# Substitutions at an antibody interface with fructose-6-phosphate aldolase

The target is fructose-6-phosphate aldolase from a Bacteroidota bacterium, possibly a single domain of it: MRYYLLKVKGQAGIPDYVQVRDADFTLVCYVRPDRPEKRTQLPPGFLAKVSPLFPQLPYGEVQAVEWNPDTQQVTLL

The starting binder is an antibody Fv: VH: QVQLQQSGPELVKPGASVKISCKASGYTSTQIVISWVKQRPGEGPEWIGRIFPELGVTSSTGKFKDKATLTADKSSNTAYIHLSSLTSEDSAVYFCARDETDGYLAYWGQGTTLTVSS VL: DIQMTQSPASLSASVGEAVTITCRLSENLELILAWYQQKQGKSPQLLVYRASILAEGVPSRFSGSGSGTQFSLKINSLQPEDFGTYYCQHDFGKPLTFGGGTKLEIK

Here is the predicted structure of the unmutated complex.
Amino acid sequence: MRYYLLKVKGQAGIPDYVQVRDADFTLVCYVRPDRPEKRTQLPPGFLAKVSPLFPQLPYGEVQAVEWNPDTQQVTLL
Amino acid sequence: QVQLQQSGPELVKPGASVKISCKASGYTSTQIVISWVKQRPGEGPEWIGRIFPELGVTSSTGKFKDKATLTADKSSNTAYIHLSSLTSEDSAVYFCARDETDGYLAYWGQGTTLTVSS
Amino acid sequence: DIQMTQSPASLSASVGEAVTITCRLSENLELILAWYQQKQGKSPQLLVYRASILAEGVPSRFSGSGSGTQFSLKINSLQPEDFGTYYCQHDFGKPLTFGGGTKLEIK
């Protein structure tokens, strides 16, 4: 399953966050360090597997990932 | 400076097709997302869809699924909207816009007026 | 679908006054709201993105605020060039959507 990640640089007291977009480029989740993530339309386990990638994501540049629900693995493309 | 230059006005008959172009310039990034927006006289803007040529991704609303086809030529930094089976309801100004980080439309083309007249 | 209610639909105000335009959403979108100005016969122009950040070249009399489900655009000390139509816009959980608009007339 394809998802797109976009790390957005924090500004004026707003922290960094990561957008998660689905295969249709529809925004389905925000991830912020200052707020617990709430119920999303993401597959179970996806967020836990993709979150370790966030520190290495470039700001302002969309990155594609593949999610395999059978193996519970994410691959940065 | 960032610019989006659209093709000129179109006057066409019902049932015809039209292709409107949007050439982007003043960019150094390959990650350019272009949105298309329809606006009829006296109405608000209506988003048609977007194209992200580098990733090969397009999406549009269900309303425009069978009306509009979004394409791009990466070598010329040009996006296109192809509108088919035209009716008077398709008469509008069509805008392209650069779809920025967070889905904001920071830079707009000048608009292309389409008139569908018998 | 996220419902978006922009208010007022129209308003009239004098040069030098302050006005506030509101966009209310049925769901929490937090930071992904933008404001545009459109003058008759022209393309829309981005005023505010991420709810509160002024776009480049936008006069400081414009300010955006809010988060979650309610967002506002304020124009302090209205100028003659500020008349036109204002739109809010979001891009969450649904394809990019504009509000219904607020027509601002100077009187």

The heavy chain faces target strand residues Tyr4 and Leu6 and loop residues Phe25 and Val62. The light chain covers the target's Ile14, Tyr17 and Leu27 to Tyr30, and forms salt bridges with Arg21, Arg32 and Arg35. All structures and binding outcomes here are computed, and none has been measured.

Numbering is sequential along each chain. Binder residues are labelled heavy or light, and unlabelled residues belong to the target. Each design is built on and compared with the template, the best design so far.

## The first heavy loop and the light-chain contacts

The first design combines heavy Gln31Asp with light Lys94Arg. The glutamine rests against Glu61 and Val62 and hydrogen-bonds to the Val62 backbone, while the lysine only grazes Thr26. The variant is predicted to be a far worse binder than the template. No reliable complex emerges. Repulsion between the aspartate and Glu61 is plausible, although either substitution could be responsible.

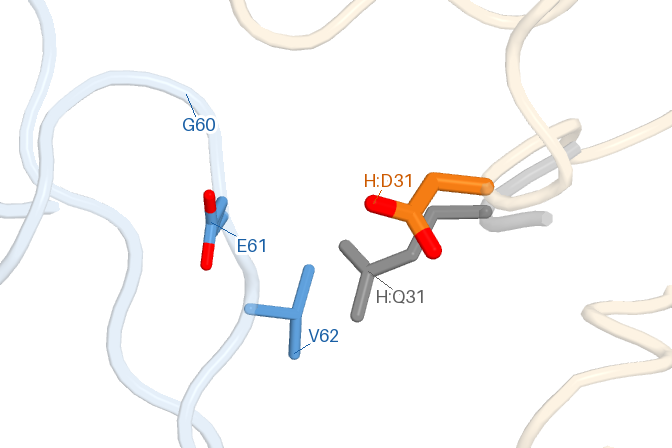
Heavy Gln31Asp near Glu61 and Val62, with the old side chain gray, the new one orange and target residues blue. These views use one predicted model apiece and draw its polar contacts as dashes; the text counts only contacts that most of the models share.

Light Leu31Ser and Phe92Asp replace a leucine lying on Ile14 and Tyr17 and a phenylalanine spanning Leu27 to Tyr30. This variant shows far poorer predicted binding. Its placement on the target is uncertain, probably because small polar groups cannot replace two hydrophobic contacts.

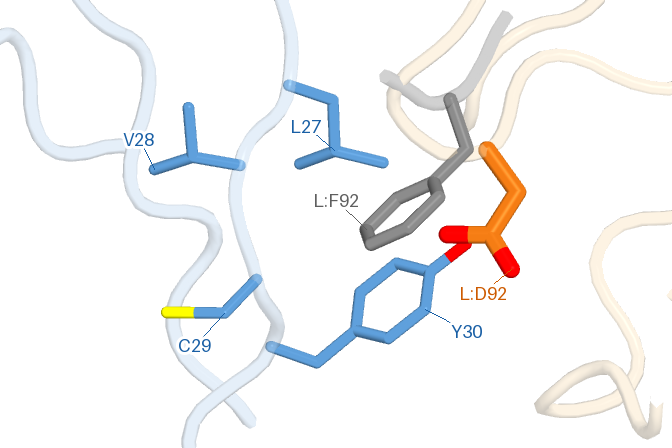
Light Phe92Asp beside Leu27 to Tyr30.

Heavy Gln31Tyr changes the contact with Glu61 and Val62, and light Gly93Ile adds a side chain where the backbone hydrogen-bonds to Leu27. If both are made, the binder is expected to bind worse. The tyrosine reaches Leu6, Phe25 and Val62 but lacks the glutamine's hydrogen bond. The isoleucine keeps its backbone bond and meets Val28 and Gln41, yet the light chain loses contacts with Ile14, Leu27 and Arg32 elsewhere. The added bulk may shift the fit.

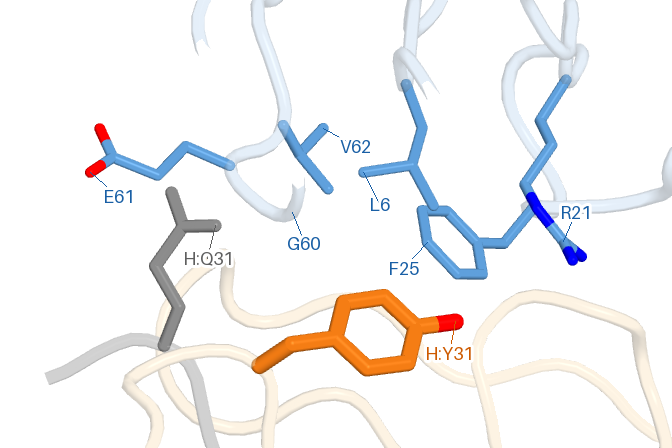
Heavy Gln31Tyr among Leu6, Phe25, Glu61 and Val62.

Heavy Val57Ile and Thr101Ser alter residues that touch Tyr4 and Leu6, respectively. Predicted affinity stays about level, and the template is retained. The isoleucine adds Phe25 and the serine still meets Leu6, while light Ile32 leaves Leu27. These conservative changes appear to be tolerated or to offset each other.

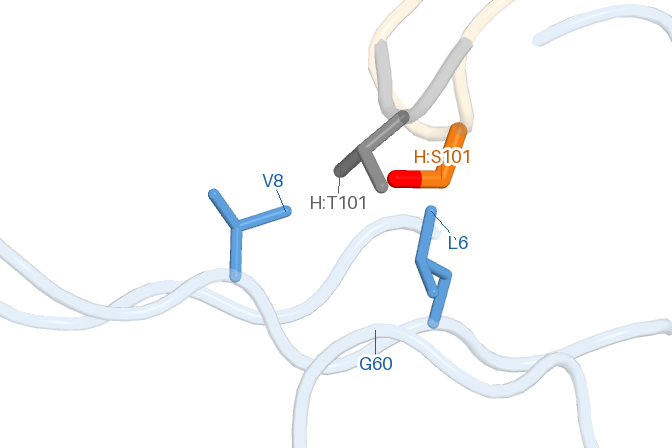
Heavy Thr101Ser near Leu6 and Val8.

Heavy Gln31Phe, at the Glu61 and Val62 contact, is paired with light Leu31Val, at Ile14 and Tyr17. Predicted binding is far down relative to the template. The complex cannot be modelled with confidence. Phenylalanine has no side-chain hydrogen-bonding group and valine has less reach than leucine, so both may contribute.

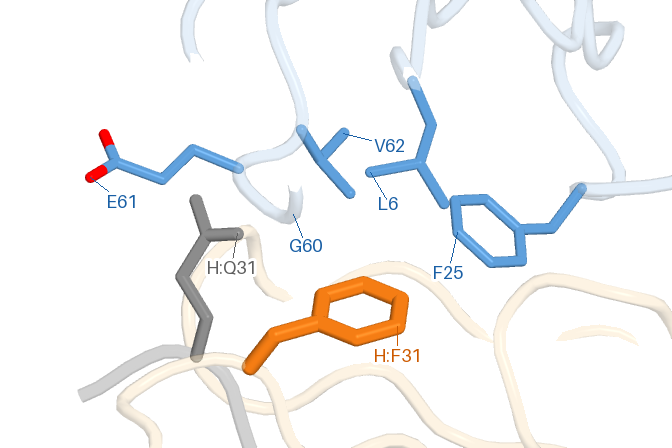
Heavy Gln31Phe near Phe25, Glu61 and Val62.

Heavy Thr101Phe enlarges the residue on Leu6, and light Phe92Tyr adds a hydroxyl to the ring along Leu27 to Tyr30. With both in place, modelled binding is about the same as for the template, which stands. The phenylalanine touches Leu6, Phe25 and Val62, and the tyrosine gives up Tyr30 but hydrogen-bonds to the Val28 backbone. Light Leu31 loses Ile14 and Tyr17, which may cancel any gain.

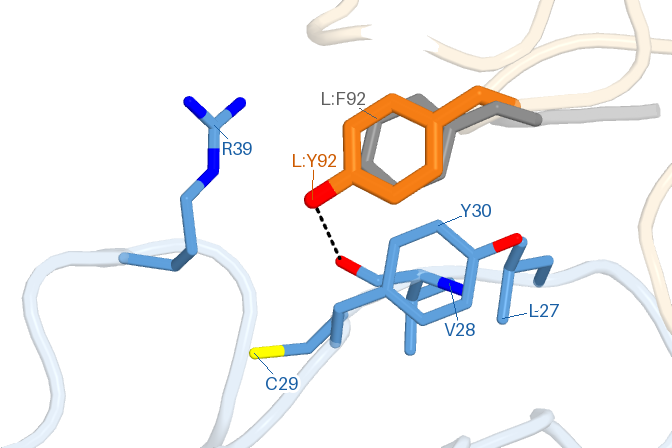
Light Phe92Tyr beside Leu27 to Tyr30 and Arg39.

## The target's strand surface and neighbouring loops

Heavy Leu55Trp, made alone, replaces a leucine that lies against Tyr4 and Val62. The variant is predicted to be a better binder and becomes the template. The indole keeps Tyr4 and trades Val62 for Ala64 and Leu77. A broad ring probably covers this nonpolar patch more fully, enough to outweigh the lost salt bridge from light Glu30 to Arg32.

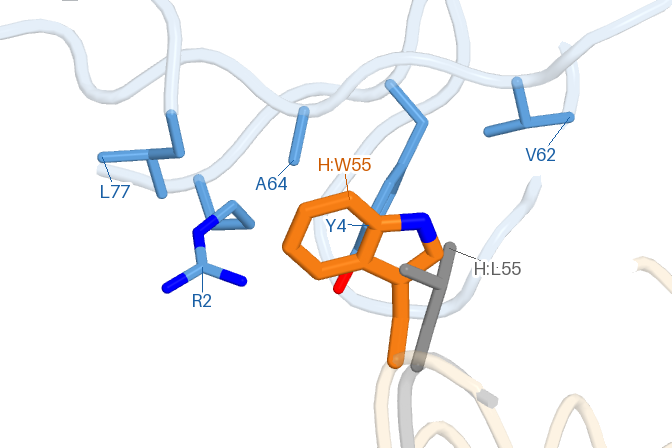
Heavy Leu55Trp near Tyr4, Val62, Ala64 and Leu77.

Heavy Thr101Glu replaces a threonine that now touches Phe25 and Val62 and hydrogen-bonds through its backbone to Arg21. The variant shows poorer predicted binding. The glutamate lies against Leu6 and Val8, and its backbone bond moves to Gln19. Holding a carboxylate against nonpolar side chains without a salt bridge is likely to be costly.

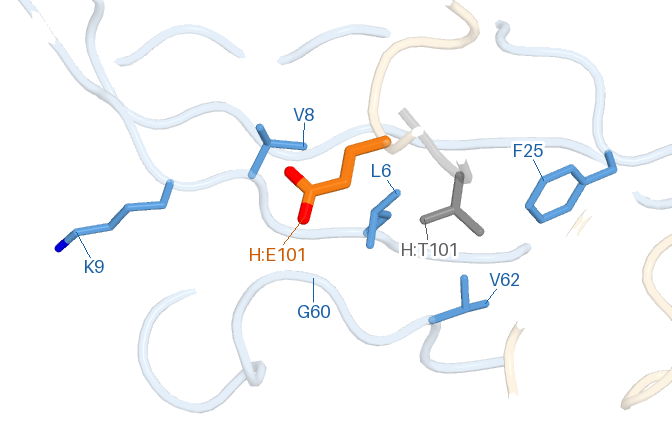
Heavy Thr101Glu among Leu6, Val8, Phe25 and Val62.

Light Arg50Leu and Gly93Tyr change residues that hydrogen-bond to the backbones of Lys9 and Leu27, respectively. If both are made, binding is expected to worsen. The leucine loses the Lys9 bond and only brushes Ile14 and Tyr17, whereas the tyrosine keeps the Leu27 bond and adds Val28 and Gln41. The missing bond may explain the decline, though this is also another bulky replacement for the glycine.

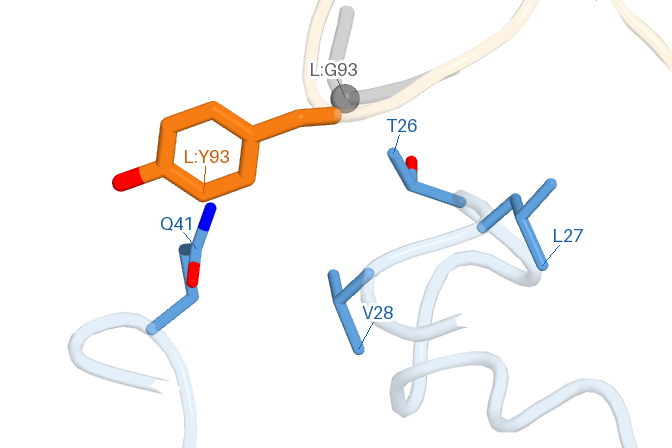
Light Gly93Tyr near Leu27, Val28 and Gln41.

Heavy Trp55Leu removes the ring from Tyr4, Ala64 and Leu77, while light Glu30Asp shortens a residue bonded to Tyr30 and Arg35. Predicted affinity falls relative to the template. The aspartate keeps both partners, and the leucine returns to Tyr4 and Val62. Given the earlier single substitution at heavy 55, losing the ring is the likelier cause.

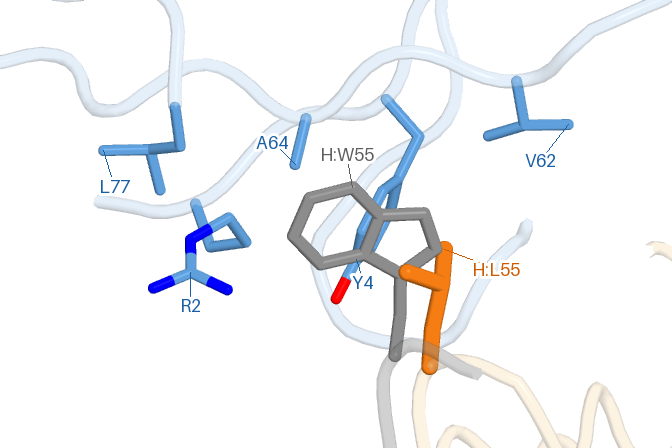
Heavy Trp55Leu near Tyr4, Val62, Ala64 and Leu77.

Heavy Thr101Leu, at the contact with Arg21, Phe25 and Val62, accompanies light Ile32Val, at Leu27. Predicted binding is roughly flat, so neither is kept. The leucine lies on Leu6 and Phe25, but the valine has no lasting contact, and heavy Arg50 and Ser59 lose their bonds to the target backbone. Gains and losses may balance.

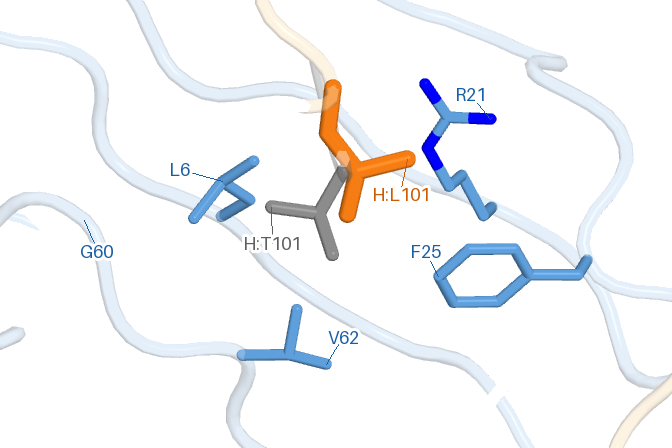
Heavy Thr101Leu near Leu6, Arg21, Phe25 and Val62.

The same heavy Thr101Leu is then paired with light Glu30Asp, at Tyr30 and Arg35. With these in place, modelled binding is again about equal to that of the template, which stands. The leucine meets Leu6 and Phe25, and the aspartate pairs with both Arg32 and Arg35, while light Asp91 loses Arg21. Either acid appears acceptable at light 30.

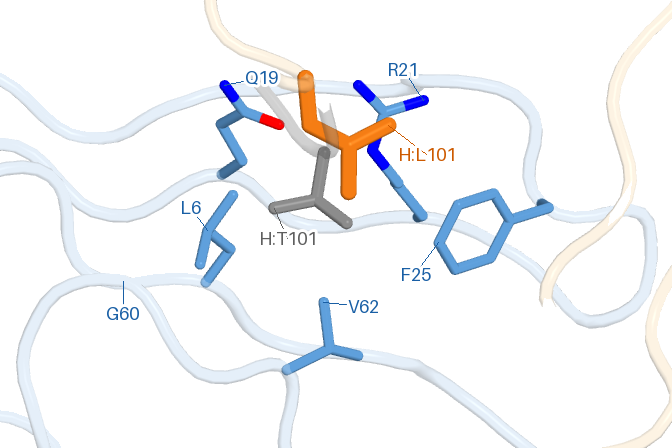
Heavy Thr101Leu among Leu6, Gln19, Phe25 and Val62.

## The Val62 region and the light-chain rim

Heavy Gln31Asn shortens the amide that touches Glu61 and hydrogen-bonds to the Val62 backbone. The variant is predicted to be a worse binder than the template. The asparagine makes only glancing contact with Gly60 to Val62, and the bond disappears. Since nothing else is substituted, the glutamine's length seems to matter as well as its chemistry.

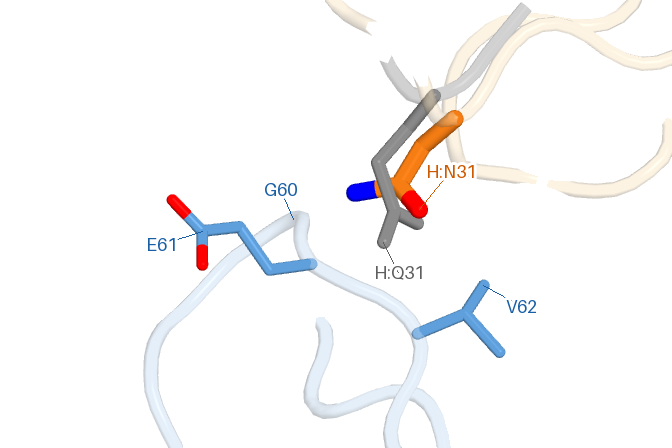
Heavy Gln31Asn beside Gly60, Glu61 and Val62.

Heavy Trp55Phe and Val57Ile change neighbours that share Tyr4, the tryptophan also touching Ala64 and Leu77 and the valine Asp24. The variant shows better predicted binding, and both substitutions enter the template. The phenylalanine contacts Tyr4, Val62 and Ala64, and the isoleucine Tyr4 and Phe25. A smaller ring beside a larger aliphatic group may fit this surface more closely, but their contributions cannot be separated.

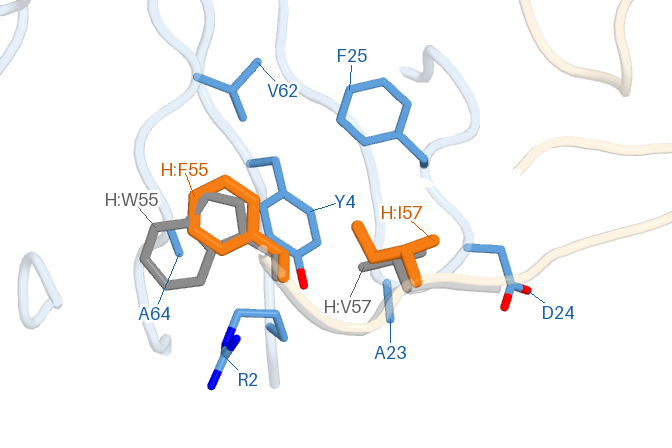
Heavy Trp55Phe and Val57Ile near Tyr4, Phe25, Val62 and Ala64.

Heavy Asp99Gln replaces a residue with no persistent target contact, and heavy Thr101Leu again alters the contact with Arg21, Phe25 and Val62. If both are made, the binder is expected to bind better, and this design becomes the template. The leucine sits on Leu6 and Val62, while the glutamine only skims Arg21 and Phe25. The leucine gave no net gain in earlier pairings, so the benefit may depend on removing the nearby charge or on the revised second heavy loop. The contacts do not settle this.

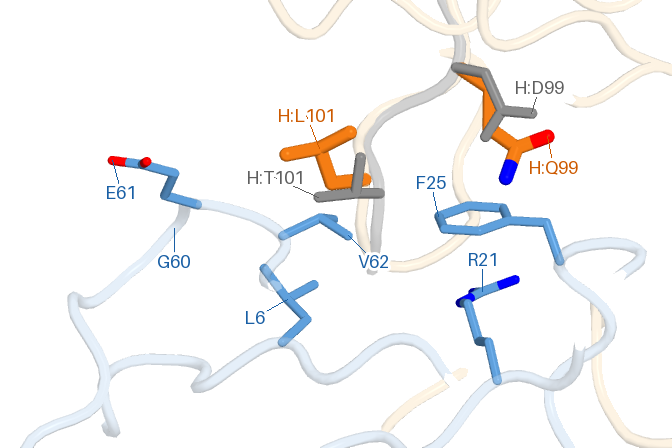
Heavy Thr101Leu and Asp99Gln near Leu6, Arg21, Phe25 and Val62.

Heavy Leu101Ile changes the residue on Leu6 and Val62, and light Phe92Ile replaces the ring against Leu27 to Tyr30 and Arg39. Predicted affinity falls. The heavy isoleucine exchanges Val62 for Val8, while the light one retains only Leu27. The shrunken light-chain contact is a likely cause, although neither substitution is tested alone.

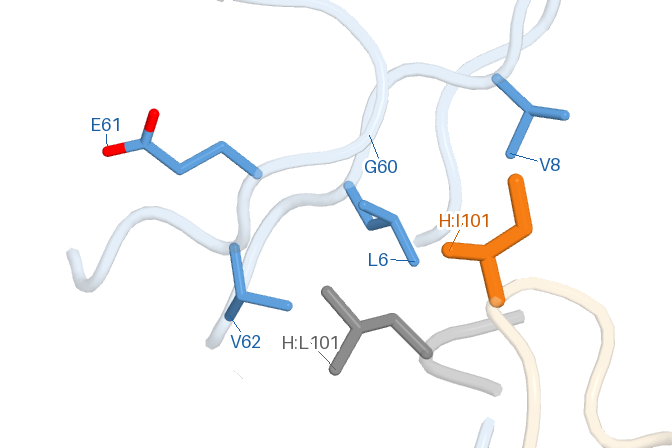
Heavy Leu101Ile near Leu6, Val8 and Val62.

Light Leu31Trp enlarges a residue now touching Ile14, Tyr17, Tyr30 and Arg32, and light Tyr49Met replaces a framework residue that grazes Gln11. Predicted binding is essentially flat, and the template is kept. The tryptophan covers Ile14, Pro15 and Tyr17, and the methionine makes no lasting contact. One hydrophobic footprint seems to stand in for another.

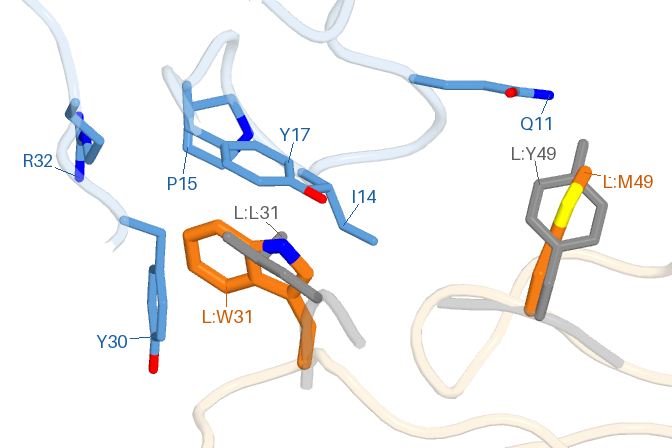
Light Leu31Trp and Tyr49Met near Gln11, Ile14, Pro15 and Tyr17.

## What the target favors

The best design carries heavy Leu55Phe, Val57Ile, Asp99Gln and Thr101Leu, with the light chain unchanged. It has a confidently modelled interface and is predicted to bind far better than the starting Fv.

Its sequence is: VH: QVQLQQSGPELVKPGASVKISCKASGYTSTQIVISWVKQRPGEGPEWIGRIFPEFGITSSTGKFKDKATLTADKSSNTAYIHLSSLTSEDSAVYFCARQELDGYLAYWGQGTTLTVSS VL: DIQMTQSPASLSASVGEAVTITCRLSENLELILAWYQQKQGKSPQLLVYRASILAEGVPSRFSGSGSGTQFSLKINSLQPEDFGTYYCQHDFGKPLTFGGGTKLEIK

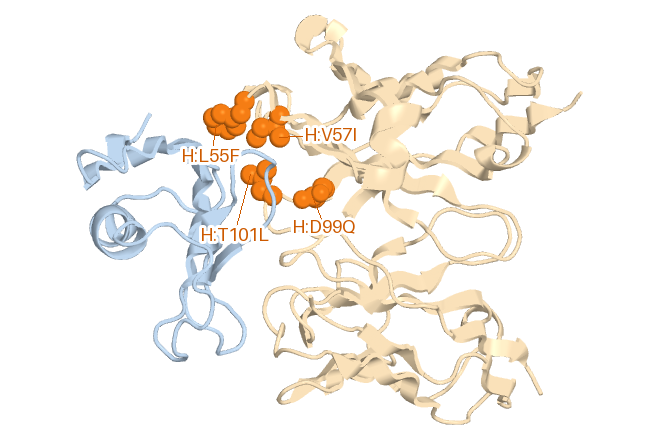
The whole final complex, with the target pale blue, the binder pale orange and side chains that differ from the start as orange spheres.

The predictions favor hydrophobic coverage of the target's Tyr4, Leu6, Phe25, Val62 and Ala64. This calls for an aromatic ring at heavy 55, best as phenylalanine alongside isoleucine at heavy 57, and for leucine at heavy 101 together with glutamine at heavy 99. Heavy 31 is best left as glutamine, which reaches the Val62 backbone.

On the light chain, the predictions favor an aromatic residue at 92 along Leu27 to Tyr30, a large hydrophobic residue at 31 over Ile14 and Tyr17, and an acid at 30 near Arg35. Light Arg50 and Gly93, which bond to the target backbone, are best retained, though the evidence for most light-chain preferences comes from paired substitutions. The changes to avoid are glutamate at heavy 101, a shorter or aromatic residue at heavy 31, small residues at light 31, loss of the ring at light 92 and added bulk at light 93.